Designing a helical minibinder against a bacterial deaminase-reductase domain

A methionine on a short target helix is the landmark of this site, offering a flexible, greasy side chain next to a tyrosine and within reach of loops rich in lysine and arginine. The target is the bacterial bifunctional deaminase-reductase C-terminal domain-containing protein from the Terrabacteria group, possibly just one domain of it, and the binder is an 85-residue minibinder. All structures and binding effects here are computer predictions, not measurements.

Target sequence: MDRAKVIIHMYMSIDGKIDGDWDGLLGDKISGDYYDYQLFKLGSANANGSNTIVMYAAKGKLDLSKYDGQKIEYGDWVPEGIQSPTWDVSYDRRGRAGWEKNYFPYAGRKNRAIEVVTKQASRNYLAFLQSMEIPYLVCGEREINLAESLGKLKKYFDIKTMVLGGGALINGAFLKAGLVDQISLVIAPYISGDSKKKGTFDTLGKFVNQRFHVTQTKKLGDGGVHLIYDRD

Starting binder: MTEEELAELANEIKEVFFELSEAYDRFDRTGDLDFLEEARELRDELEELYNEFKSSAEEDKIQLTDFQKQVLAASENAIEEVDNA

Predicted complex (target, then binder):
Amino acid sequence: MDRAKVIIHMYMSIDGKIDGDWDGLLGDKISGDYYDYQLFKLGSANANGSNTIVMYAAKGKLDLSKYDGQKIEYGDWVPEGIQSPTWDVSYDRRGRAGWEKNYFPYAGRKNRAIEVVTKQASRNYLAFLQSMEIPYLVCGEREINLAESLGKLKKYFDIKTMVLGGGALINGAFLKAGLVDQISLVIAPYISGDSKKKGTFDTLGKFVNQRFHVTQTKKLGDGGVHLIYDRD
Amino acid sequence: MTEEELAELANEIKEVFFELSEAYDRFDRTGDLDFLEEARELRDELEELYNEFKSSAEEDKIQLTDFQKQVLAASENAIEEVDNA
């Protein structure tokens, strides 16, 4: 299928945790900077789930009543002539992100937003996205059709590679759909030590029989490691 | 409360926010009321932490970082979502 390639790119502790007291300590600066450096080197589009977008990028309260009466058909909407050197692909099944700008500022860049929604997003939310000049892709009735989204991202935006930085549930969803082409792990030289902290993937208890093989092992200057796995 | 203690509280608020958001999403996907009950318990916890953060920052006249402002705004939205469910 002609679609964007998917790279899962994760920063984690030695014991596999993506969050904890170790994150942001001076001793992990080289590994953390390396993670950010690799993020846009791996691809021009970064993907996030809606909880991440709501927390970090789109915290505005929405008053959608001002769009009442607008006739919006469900379907993809892409502003004419849209271009960006880097993109933020927001997987937002219910259409809940309260964008205050049409980009996500991250890693020194203004990553132009693309909303991937389902028909659970209200027509007023789609009108809101148009008013913000945020393109959107309607991919599915209730659950996001991930494969369809990747095809459209390539077709409409010439996005050849999408880099997904988590969290664990969206990484798991892509894995369960058979859509993970490469895994890039930056391992900070710390132990989280907290069994309750999130790992890199959560498939809701389903074993996914997909094998990967290592194509890179690299020591980093702070004692961290960068590993790359390609799908078999 | 010191600036460091407020930063730690903001991180705790962030963690509860993600737990709440996951529970609510599972309720929305499944209709399983156990997940809604979990989300409501987490919503109450989030609100307690949110109120503690705001009152402490006001008492000590601490200027909020951009991250702390984001965490508070996201928490308000999550609480409202659960309350309207």

That methionine is target M55. At the outset, binder K14, F17 and F18 on helix 1 and A74 on helix 3 surround it, while binder F67 rests against target Y56. Farther out, binder acids pair with target R93, R94, R96, K197 and K198. Each variant is built from and compared with the reference, meaning the best design so far.

1. Q70H is predicted to leave binding about the same. Binder Q70, on helix 3, lies against target K59, whereas histidine hydrogen-bonds to target E100 and the backbone of Y56. Elsewhere, binder E80 gains a salt bridge to target K61, and binder E15 loses its bridge to target K197. The gains and losses may simply cancel, and the starting design remains the reference.

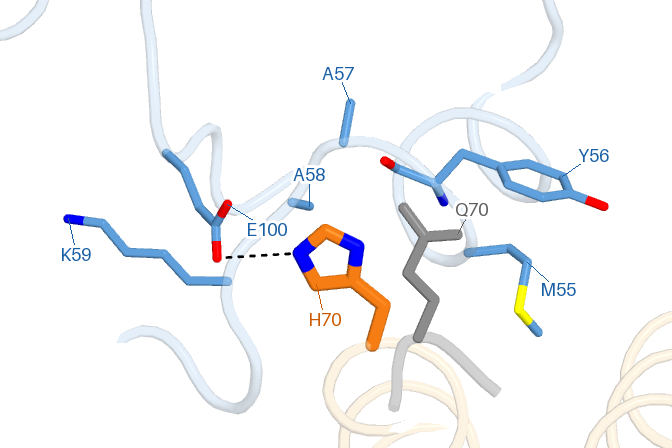
Q70H near target Y56, K59 and E100, with the old side chain in gray, the new one in orange and target residues in blue. These views use one predicted model apiece and draw its polar contacts as dashes; the discussion ignores those that don't recur across predictions.

2. K14Y is predicted to diminish binding sharply. Binder K14 sits on helix 1 and touches target M55, presumably through the hydrocarbon part of its side chain. With tyrosine there is no reliable model of the complex, so no new contacts can be read. A rigid ring may fit poorly where a slender, flexible chain lay, and the positive charge may matter too. K14 stays.

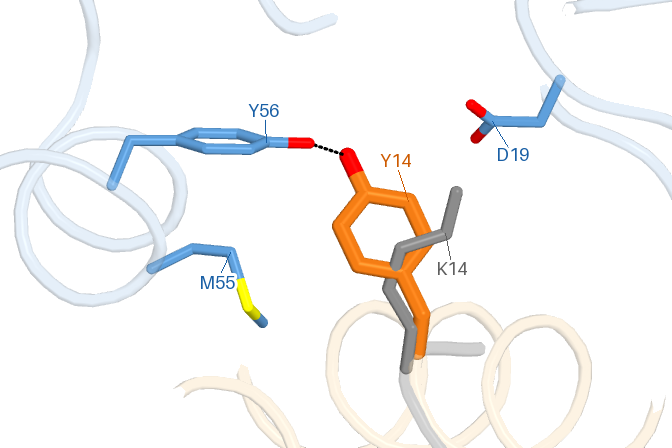
K14Y beside target D19, M55 and Y56.

3. With V71L, predicted binding diminishes. Binder V71, on helix 3, only grazes target M55, while leucine presses against it. Binder F67 also reaches M55 and binder E80 pairs with target K61, but binder S21 loses contact with target N51. Possibly the larger side chain nudges helix 1 out of place, so that more contact with the methionine makes a poorer overall fit. Valine is kept.

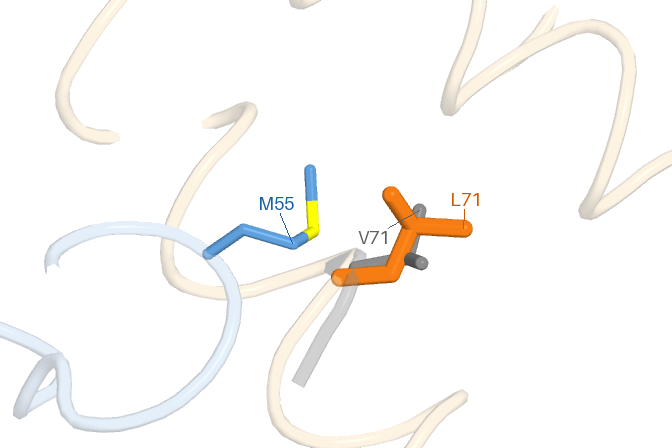
V71L next to target M55.

4. Together, F17L, Y24L and D25S are predicted to diminish binding severely. All lie on helix 1, where binder F17 covers target V54 and M55, Y24 leans on target R94, and D25 forms a salt bridge with target R93. The variant has no trustworthy bound arrangement. It gives up aromatic surface and a complementary charge at once, so the loss cannot be pinned on any one substitution, and none is retained.

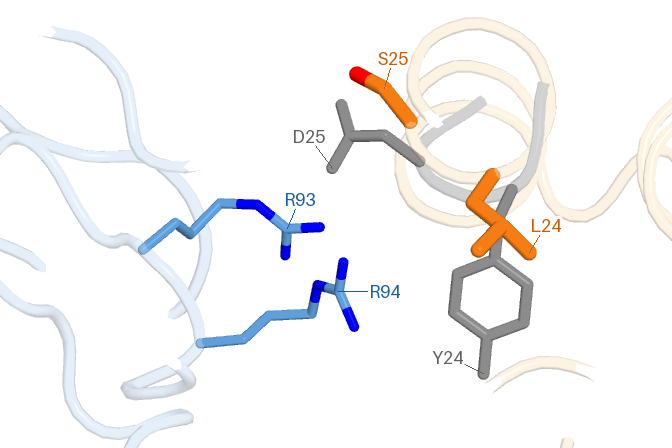
D25S and Y24L near target R93 and R94, with the variant laid onto the earlier design's pose.

5. E22W diminishes binding in the prediction. Binder E22, midway along helix 1, lies against target L169 and K198 and forms a salt bridge with the lysine. Tryptophan touches the same residues but cannot supply the charge. Binder D25 gains a hydrogen bond to target N51, while binder E15 ends up near the like-charged target D21. The lost salt bridge is a plausible cause, and the glutamate stays.

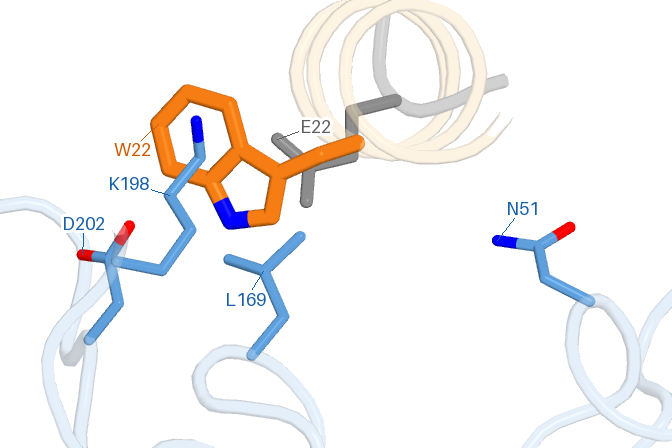
E22W among target N51, L169, K198 and D202.

6. A large drop in binding is predicted for E15I, F17M and E80K combined. In the reference, binder E15 pairs with target K197 while sitting near the acidic target D19, F17 covers target V54 and M55, and E80 brushes target K61. The variant cannot be placed on the target with confidence. Losing the ring, losing the salt bridge and putting lysine near lysine could each contribute. The reference is unchanged.

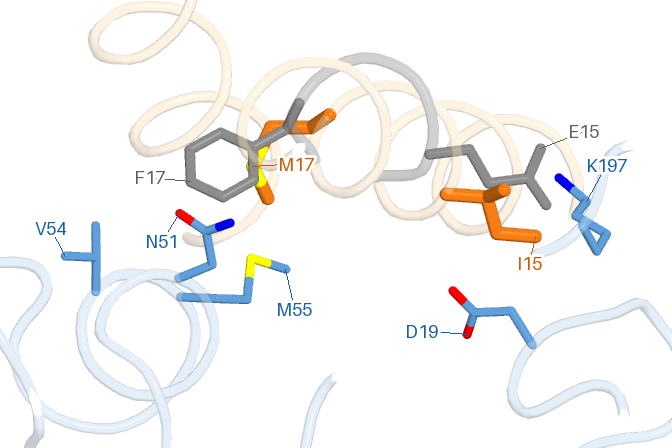
F17M and E15I with target D19, N51, V54, M55 and K197.

7. E76F is predicted to diminish binding. Binder E76, on helix 3, hardly reaches target K61, and phenylalanine finds no lasting partner at all. Binder N77 and E80 both gain contact with K61, so the contacts do not explain the decline. Trading an acid for an exposed hydrophobic ring near a basic loop may be unfavorable in itself. E76 is kept.

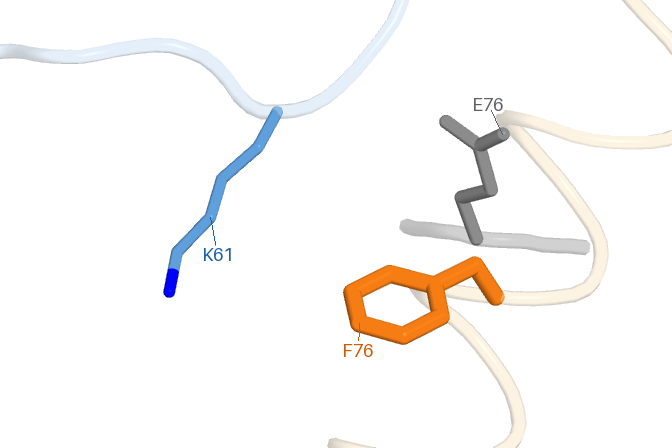
E76F near target K61.

8. On its own, F17I is predicted to diminish binding greatly. Phenylalanine's contacts with target V54 and M55 give way to a complex too uncertain to interpret. Isoleucine is hydrophobic too, but it is shorter, branches close to the backbone and lacks a flat face, which suggests that this patch needs the reach or shape of the ring. That would also fit variants 4 and 6, although their other substitutions cloud the comparison. F17 stays.

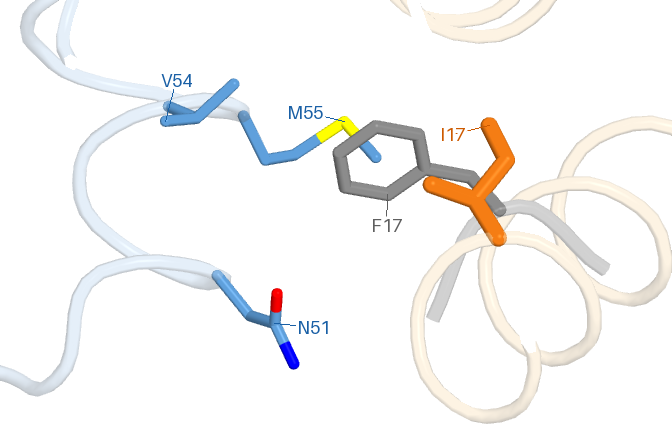
F17I against target N51, V54 and M55.

9. For K14D, the prediction is again sharply diminished binding. Lysine's contact with target M55 has no readable replacement, because no dependable pose emerges. Aspartate is short and would bring negative charge toward target D19. Since neutral tyrosine fares badly here too, repulsion is unlikely to be the whole story, and lysine's mix of length, flexibility and charge is probably what suits the position. It is retained.

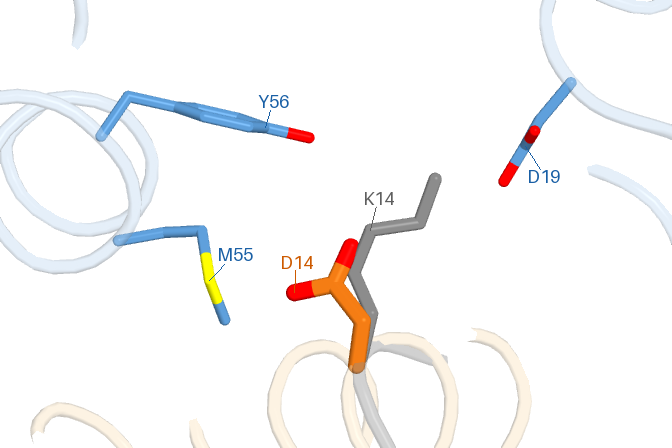
K14D near target D19, M55 and Y56, with the variant laid onto the earlier design's pose.

10. E19D, R29E and Q70H together are predicted to boost binding. On helix 1, binder E19 has no steady partner, but the shorter aspartate forms a salt bridge with target K198. Binder R29 pairs with target E143 yet lies against the like-charged R93, and glutamate drops both interactions, only skimming E143. Binder H70 trades target K59 for contact with Y56 and hydrogen bonds to its backbone and to E100. Binder D25 also gains a hydrogen bond to target N51, while binder E22 comes near the acidic target D202.

Q70H alone made no clear difference, so the benefit probably involves better charge matching on helix 1, though neither substitution there is isolated. This variant becomes the reference.

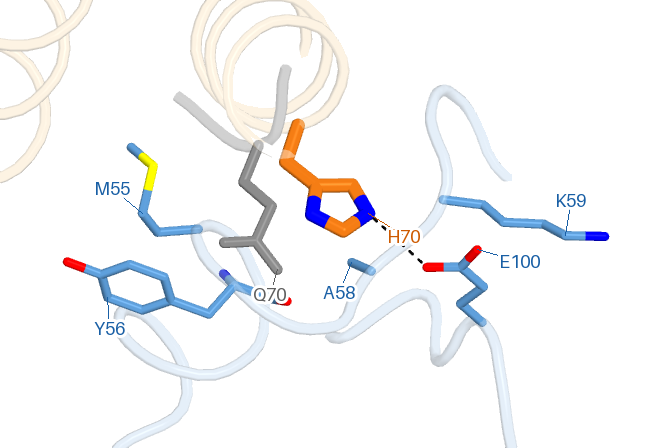
Q70H with target M55, Y56, A58, K59 and E100.

11. Adding N77E boosts predicted binding further. Binder N77, on helix 3, makes only glancing contact with target V54, G60 and K61. Glutamate lies along K61, hydrogen-bonds to its backbone and forms a salt bridge with target R96. The extra length and negative charge appear well suited to spanning these basic loops, and here a single substitution accounts for the gain. It is carried into the new reference.

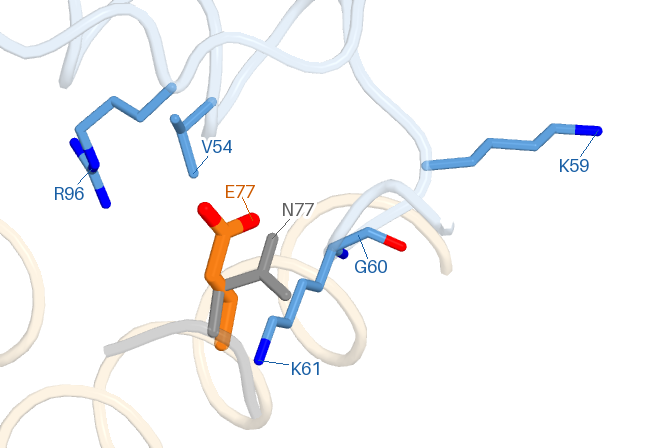
N77E among target V54, K59, G60, K61 and R96.

12. The combination of E12R, E15N and S21A has no clear effect on predicted binding. Binder position 12 has no steady target contact either way, and position 15 loses what is by now only a faint touch on target K197. Alanine at 21 meets target N51 just as serine does, suggesting that the hydroxyl is dispensable. Elsewhere, binder R26 leaves target L204, and binder D19 comes near the target's own D19. The reference stands.

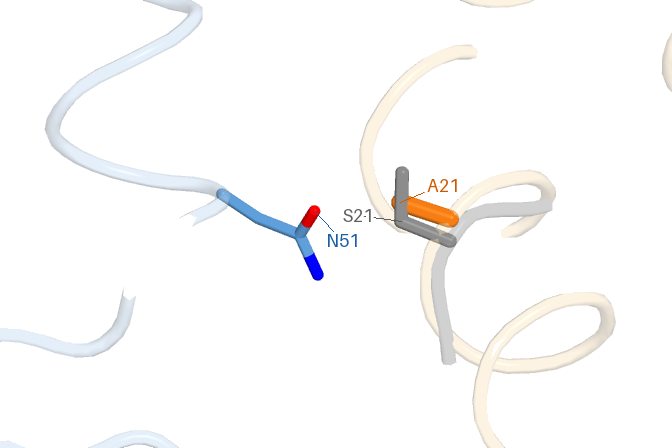
S21A beside target N51.

13. F18M is predicted to diminish binding steeply. In the reference, binder F18 on helix 1 spans target N51, T52, M55 and Y56, but methionine holds on to N51 alone. Binder F17 also loses target V54, and binder D25 loses its hydrogen bond to N51 while pairing with target R93. The broad ring seems to seat this stretch of helix in a way that a thin, flexible chain cannot. F18 is kept.

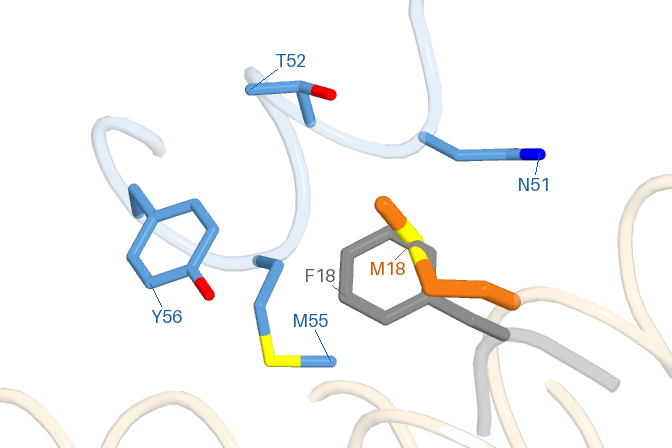
F18M with target N51, T52, M55 and Y56.

14. With F17L, E22W and D28Y, predicted binding is greatly diminished. The binder adopts a different pose, and position 17 goes from covering target N51, V54 and M55 to having no stable contact. Position 22 leaves target L169 and K198 for R142. Position 28 exchanges salt bridges with target R93 and R94 for contact with L204 and a backbone hydrogen bond to K176. These new contacts probably reflect displacement more than a good fit. Earlier results cast suspicion on positions 17 and 22, but the individual effects cannot be separated, and nothing is carried forward.

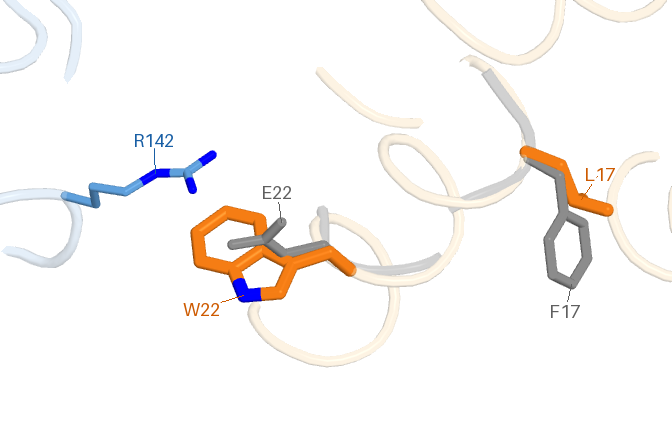
E22W and F17L with target R142, showing the old binder laid onto the new pose.

15. E15D, F67Q and A73S are jointly predicted to diminish binding. Binder position 15 loses its faint contact with target K197. On helix 3, glutamine at 67 still touches target Y56 but offers no aromatic face, while serine at 73 gives up alanine's contact with target K59 and just brushes G60. Binder E77 also stops lying against target K61. Looser packing along helix 3 is a reasonable reading, with no single substitution shown to be responsible. The reference is retained.

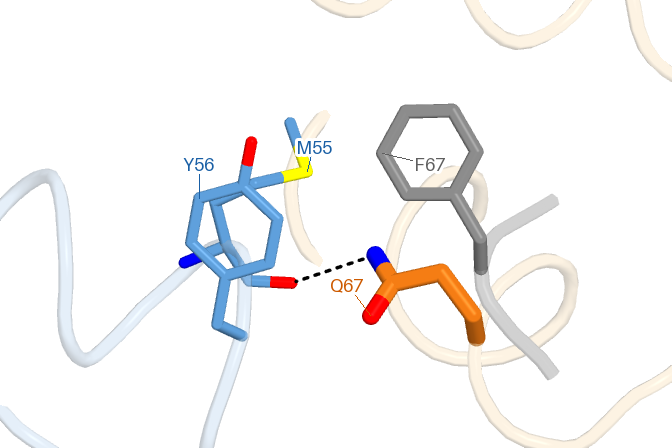
F67Q beside target M55 and Y56.

The best design overall is variant 11, which carries E19D, R29E, Q70H and N77E. It has a confidently modelled interface and is predicted to bind far better than the starting design.

Final binder: MTEEELAELANEIKEVFFDLSEAYDRFDETGDLDFLEEARELRDELEELYNEFKSSAEEDKIQLTDFQKHVLAASEEAIEEVDNA

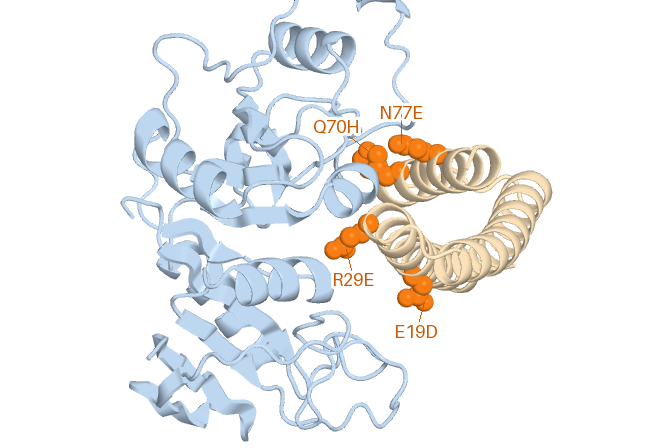
The whole final complex, with the target in pale blue, the binder in pale orange and side chains that differ from the start as orange spheres.

For this target, the predictions favor a closely fitted center around target M55, with phenylalanines at binder positions 17 and 18 and lysine at 14. Compact side chains at 71 and 74 complete that patch. F67, H70 and A73 line target Y56 and K59, though the evidence for each is less direct.

Around the center, they favor acids that can reach the target's basic loops. Binder E77 has the clearest support, reaching target K61 and R96. Binder D19 and E22 pair with target K198, D25 and D28 with the R93 and R94 pair, E80 with K61, and E81 with R94 and R96. Binder R26 supplies the opposite charge for target D202, and positions 12, 15 and 21 look more forgiving.

The predictions argue against swapping either central phenylalanine for the non-aromatic residues tried, putting tyrosine or aspartate at 14, enlarging V71, or replacing the acids at 22 and 76 with bulky aromatics.